Mutating a minibinder against an XRE-family transcriptional regulator

The target is a transcriptional regulator with an XRE-family HTH domain, from Alphaproteobacteria.

Target sequence: MAASQMTPQSQPIVSSGDDEARARVVTKAVRAACRRLGLRQREVAVMLGLSESTVSRLMHGGYLLREGDKPYELGVLLVRLFRSLDALVGGDEGVARAWLRAENDALGGRPVHRLAEITGVMDVLAYLDARRACL

Starting binder: MSETMEEIKERIFKKVKELAKEKGKDPSALKTFEDMKEFLKELPKEEQNKLFVAVGEDLAEEFKKA

Modelled complex:
Amino acid sequence: MAASQMTPQSQPIVSSGDDEARARVVTKAVRAACRRLGLRQREVAVMLGLSESTVSRLMHGGYLLREGDKPYELGVLLVRLFRSLDALVGGDEGVARAWLRAENDALGGRPVHRLAEITGVMDVLAYLDARRACL
Amino acid sequence: MSETMEEIKERIFKKVKELAKEKGKDPSALKTFEDMKEFLKELPKEEQNKLFVAVGEDLAEEFKKA
């Protein structure tokens, strides 16, 4: 058997059916979460590392988050966090929206502004976990 | 529901420990979320962002199962 030959993979930048399907699923999930929680486009931009103009396209169907790109990977994490928040408040999006925007001394500000950094995400997760345990 | 939060936390634990090992630190010294947060704060922001993305990447593997 020939030794493993690592041919440089010059991949055509062609969206295969699987790649495009994943991009659509994640993009739709991100868009839905942002709408449900009433996130402002500037907030989404900061969280995903995108320009506001790109976020506008994302929210209106003109942009796909793609696997391997920072906004896609962060979007997956944030969708799961937002779904956890939604479940914690029993699907009451008014409560979730209010919580995200209220000054929270334990988090050093509004929770929505802590989600652009991993340490902020960790603080939010720890806070929510502690609140679940008390409830 | 709490399972989803635990999954995110576990993935963060995993990736922080991997990063500590890469940096020559003893990952067993990172026992709590606070320990891991303090470790991360010592790193340049770029390194923190790499970890953030790596956690997202790990979670994204579940979308491939759908």

However plausible, the structures and binding effects described here are predictions, not measurements.

1. The first binder mutant is Thr4→Asp/Phe52→Arg. Thr4, in helix 1, touches target Arg80, while Phe52, in helix 3, lies among target Leu74, Leu77, Ile118 and Val121. The modelled interface improves, and both mutations are kept. Asp4 forms salt bridges with target Arg80 and Arg83; Arg52 retains most of the ring's contacts and hydrogen-bonds to the target backbone at Met47 and Ala116. Either set of polar bonds could explain the gain.

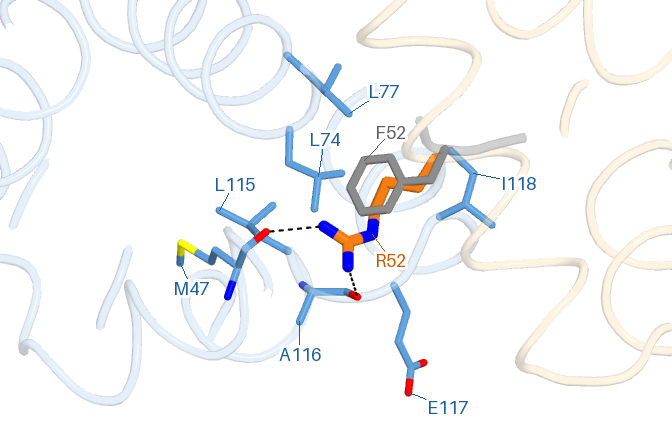
Phe52→Arg beside target Met47, Leu74 and Ala116, with the old side chain gray, the new one orange and target residues blue. Only one of the repeated predictions is pictured each time, with dashes for its possible hydrogen bonds; the discussion ignores those that don't recur across predictions.

2. Met1→Tyr/Arg52→Ile replaces the terminal methionine, which touches target Leu88 and Arg132, and the backbone-bonding arginine. Against the best design so far, the modelled interface deteriorates sharply. Tyr1 keeps only target Arg132. Ile52 retains hydrophobic contacts, but its side chain cannot donate hydrogen bonds, probably part of the cost.

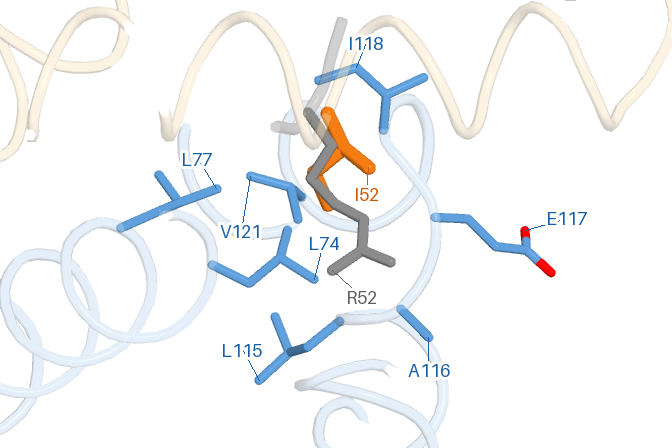
Arg52→Ile among target Leu74, Leu77 and Ile118.

3. Met5→Leu/Arg52→Val changes the same arginine and a methionine lying against target Ser84, Leu128 and Asp129. The pair is expected to hurt. Leu5 loses target Asp129 and a backbone hydrogen bond with target Ser84, while Val52 reaches only target Leu74 and Ile118. Both replacements may be too short.

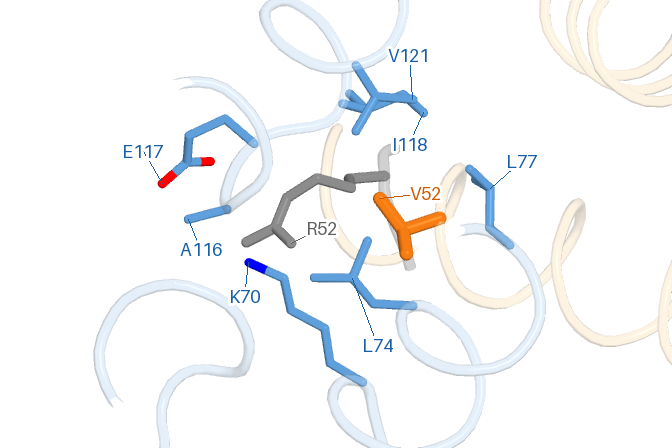
Arg52→Val near target Leu74, Ala116 and Ile118.

4. In Leu40→Met/Leu59→Pro, the first leucine rests on target Ile118 and Met122, the second on target Leu77 and Arg80. The modelled interface deteriorates. Met40 keeps the same partners, whereas Pro59 touches only target Val76. Proline, which tends to disrupt helices, is the likelier cause.

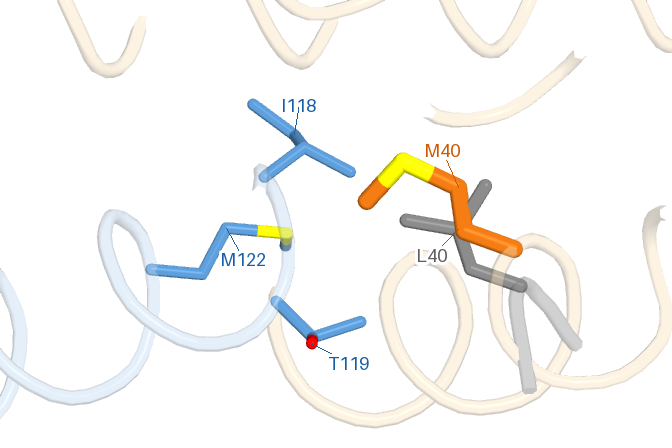
Leu40→Met beside target Ile118, Thr119 and Met122.

5. Lys9→Val/Arg52→Lys alters a lysine paired with target Asp129 and the arginine bonded to target Met47 and Ala116. The modelled interface holds level, and neither mutation is kept. Val9 gives up the salt bridge, while Lys52 bonds to the target backbone at Leu115 and Ala116. A long, positive hydrogen-bond donor seems to suit this site.

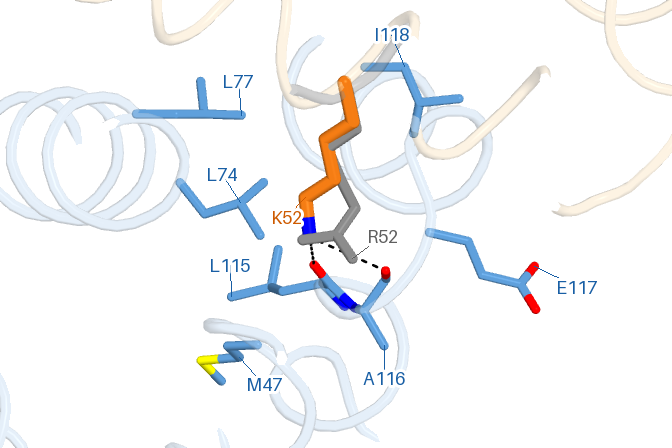
Arg52→Lys near target Met47, Leu115 and Ala116.

6. Ile12→Tyr/Ala60→Leu changes an isoleucine against target Ile118 and Met122 and an alanine against target Val76. This is expected to hurt badly. The binder can no longer be placed reliably, so new contacts are unknown; either larger side chain might crowd the interface.

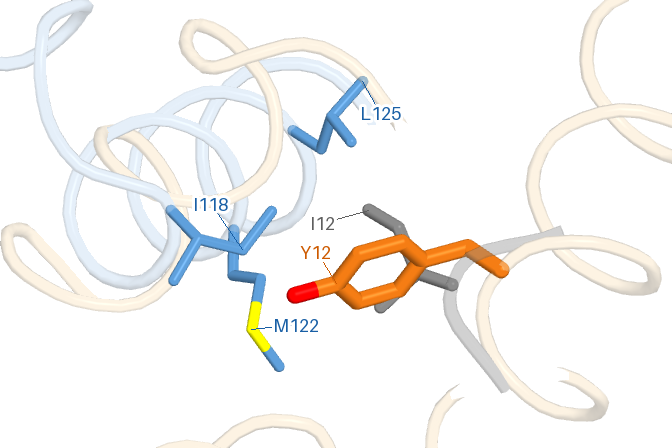
Ile12→Tyr, overlaid on the earlier design's pose, with target Ile118, Met122 and Leu125.

7. Met5→His/Gly56→Lys replaces the methionine on target Ser84 and Leu128 and a glycine that grazes target Glu73, Val76 and Leu77. The modelled interface deteriorates severely, leaving no dependable binding arrangement. Lysine may lack room, or histidine may fit poorly where flexible methionine lay.

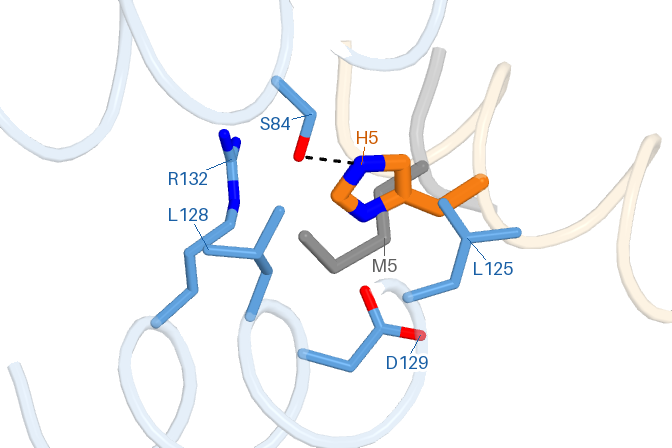
Met5→His near target Ser84, Leu128 and Asp129.

8. Arg52→Phe/Val55→Phe exchanges the backbone-bonding arginine and a valine at the edge of target Leu77. The combination is expected to hurt greatly. Phe52 regains its original packing without the hydrogen bonds, Phe55 only brushes target Ile118, and binder Asp4 loses target Arg83. The rings apparently do not make up for the lost polar bonds.

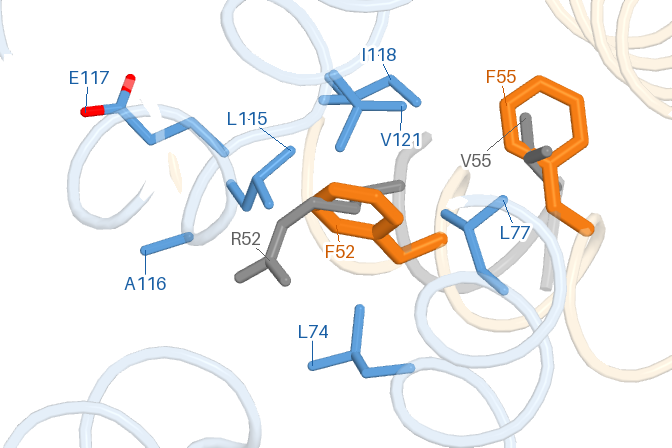
Arg52→Phe/Val55→Phe with target Leu74, Leu77 and Ile118.

9. Glu7→Gln/Lys64→Asn alters residues that form salt bridges with target Arg80 and Glu67, respectively. Predicted binding is about the same, so the best design so far stands. Gln7 hydrogen-bonds to target Arg80, and Asn64 to target Arg22 and Glu67, suggesting that neutral polar groups can serve here.

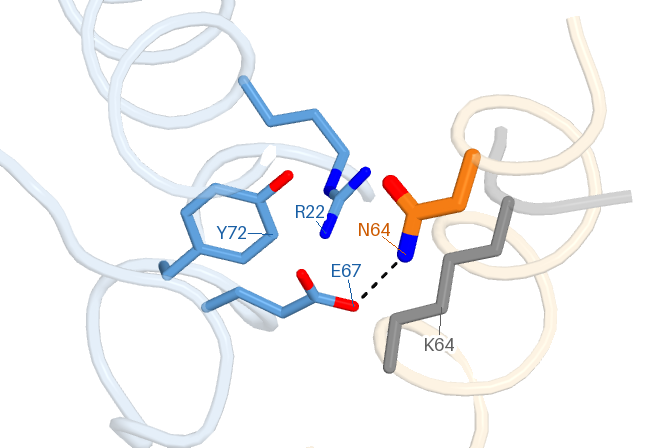
Lys64→Asn beside target Arg22, Glu67 and Tyr72.

10. In Gln48→Arg/Val53→Met, the glutamine skims target Ile118 and Thr119, and the valine meets target Lys70, Glu73 and Leu74. The modelled interface is essentially as good as before, and the mutant is set aside. Arg48 stays peripheral and Met53 keeps target Lys70 and Leu74, so the extra length seems to add little.

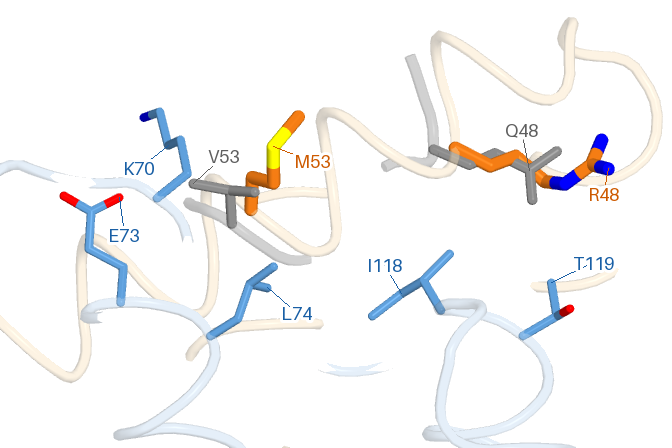
Gln48→Arg/Val53→Met with target Lys70, Leu74 and Ile118.

11. Arg52→Gly/Gly56→Ile changes the arginine bonded to target Met47 and Ala116 and the glycine near target Leu77, one helical turn along. The modelled interface deteriorates steeply, with no trustworthy placement. Emptying one site and crowding the next could both contribute.

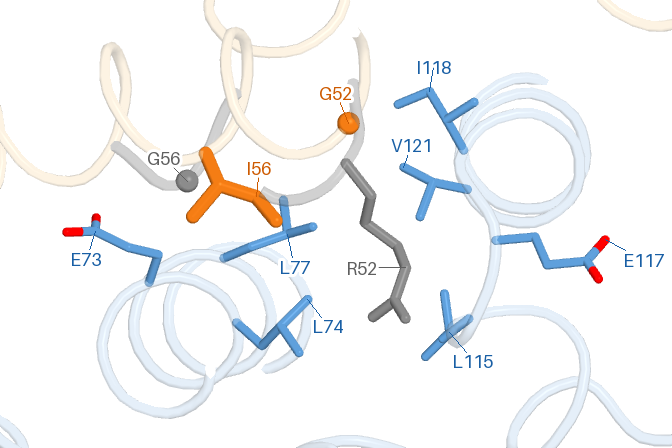
Arg52→Gly/Gly56→Ile near target Glu73, Leu77 and Ile118.

12. Ile12→Lys/Arg52→Phe replaces two residues that both touch target Ile118. It is expected to hurt severely, and the binder's position becomes uncertain. Plausible reasons are a charge beside hydrophobic target Ile118 and Met122 and the removal of arginine's hydrogen bonds.

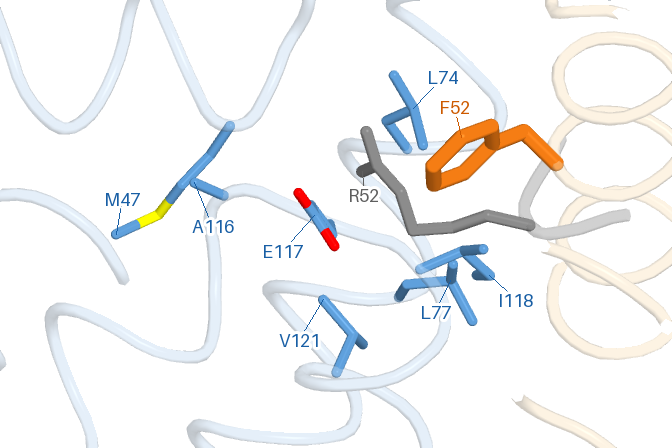
Arg52→Phe among target Met47, Leu74 and Ile118.

13. Glu57→Lys/Phe63→Met changes a glutamate next to target Glu73 and a ring resting on target Val76. The modelled interface improves, making this the best design so far. Lys57 still touches target Glu73, and Met63 only grazes target Val26 and Val76. Relief of repulsion between two acids is a likely reason, although neither mutation is tested alone.

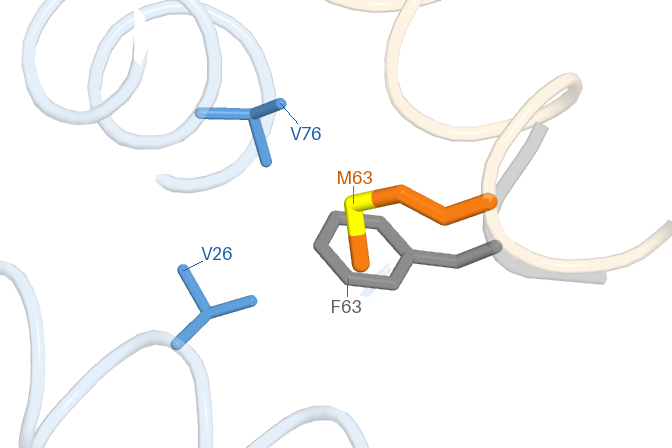
Phe63→Met beside target Val26 and Val76.

14. In Ile8→Leu/Leu59→Trp, the isoleucine nestles among target Leu77, Arg80, Leu81 and Leu125, and the leucine touches target Leu77. These mutations are expected to hurt. Leu8 loses target Arg80 and Leu81, Trp59 shifts to target Val76 and Arg80, and binder Asp4 loses its bridge to target Arg83. Shape probably matters here as well as hydrophobicity.

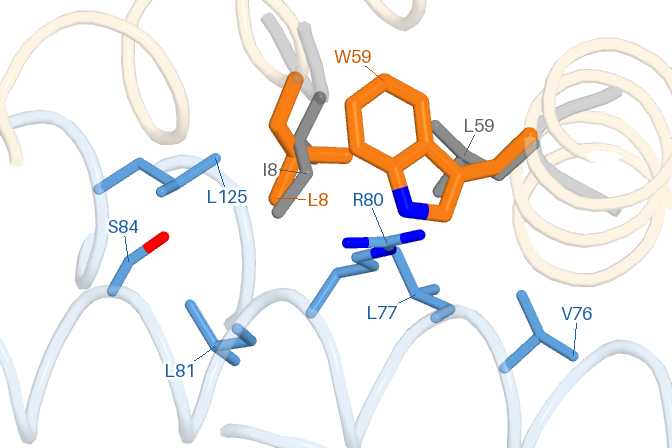
Ile8→Leu/Leu59→Trp with target Val76, Leu77, Arg80 and Leu81.

15. Glu6→Val/Lys45→His replaces an acid close to target Asp129 and a lysine paired with target Glu117. Little change in binding is predicted, and neither is carried forward. Val6 has no steady partner, while His45 hydrogen-bonds to target Glu117. Removing a repulsion may offset losing a salt bridge, or both may matter little.

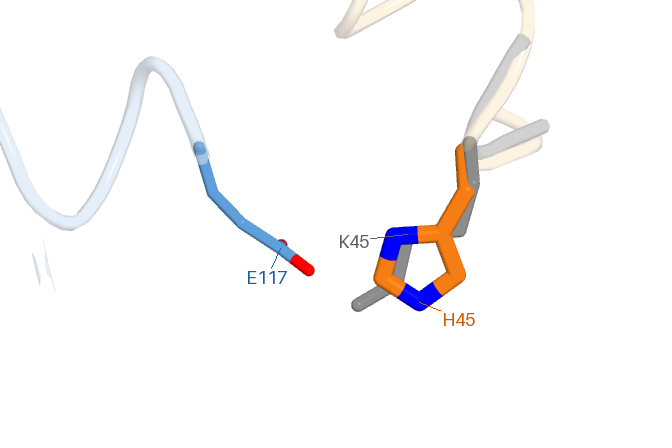
Lys45→His beside target Glu117.

16. Met36→Gln/Leu51→Phe changes a methionine in faint contact with target Met122 and a leucine on target Ile118. The modelled interface improves, and both are kept. The new residues have the same partners as the old. Elsewhere, binder Phe33, Lys41 and Gln48 gain target Ala126, Thr119 and Ile118, respectively, while other contacts disappear. The binder may settle differently, but the contacts give no clear explanation.

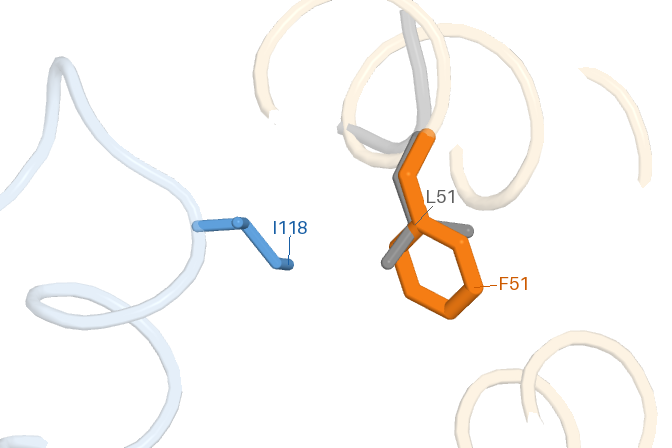
Leu51→Phe beside target Ile118.

17. In Asn49→Ile/Gly56→Arg, the asparagine just reaches target Ala116, and the glycine faces target Glu73, Val76 and Leu77. The modelled interface deteriorates drastically, and no reliable complex emerges. Position 56 may have too little room for arginine, though Ile49 could also contribute.

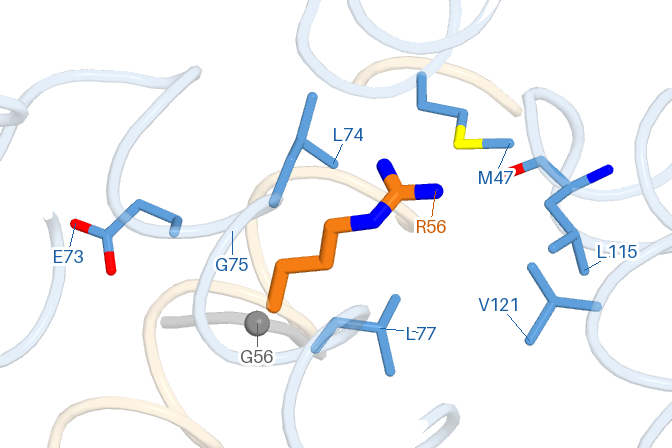
Gly56→Arg, overlaid on the earlier design's pose, with target Glu73, Leu74 and Leu77.

The best design overall is mutant 16, carrying Thr4→Asp/Met36→Gln/Leu51→Phe/Phe52→Arg/Glu57→Lys/Phe63→Met. Its interface is modelled with confidence and is predicted to be far better than the starting one.

Final binder: MSEDMEEIKERIFKKVKELAKEKGKDPSALKTFEDQKEFLKELPKEEQNKFRVAVGKDLAEEMKKA

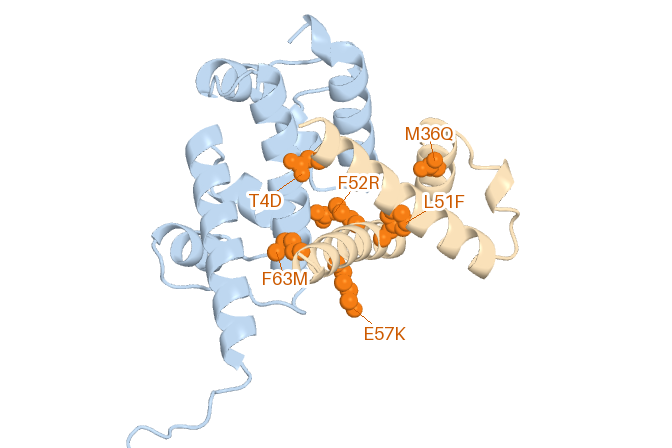
The final complex, with the target pale blue, the binder pale orange and side chains that differ from the start as orange spheres.

The predictions favor a hydrophobic binder face edged with complementary charges. Binder Met5 and Ile8 cover target Leu128, Leu77, Leu81 and Leu125; binder Ile12, Phe33 and Leu40 gather on target Met122; and binder Phe51, Val53, Leu59 and Ala60 meet target Ile118, Leu74, Leu77 and Val76, respectively. At binder position 52 they favor arginine, or possibly lysine, whose long chain can lie along hydrophobic residues while its tip bonds to the target backbone. The preferred design also has an acid at 4 for target Arg80 and Arg83, and lysines at 37 and 57 beside target Asp123 and Glu73. Charges at binder positions 6, 7, 9, 45 and 64 appear more replaceable.

The predictions argue against purely nonpolar residues at binder position 52, large side chains in place of Gly56, tyrosine or lysine at 12, and proline or tryptophan at 59. Because every mutant changes two residues, these preferences are inferences, best supported where the pattern repeats, as at 52 and 56.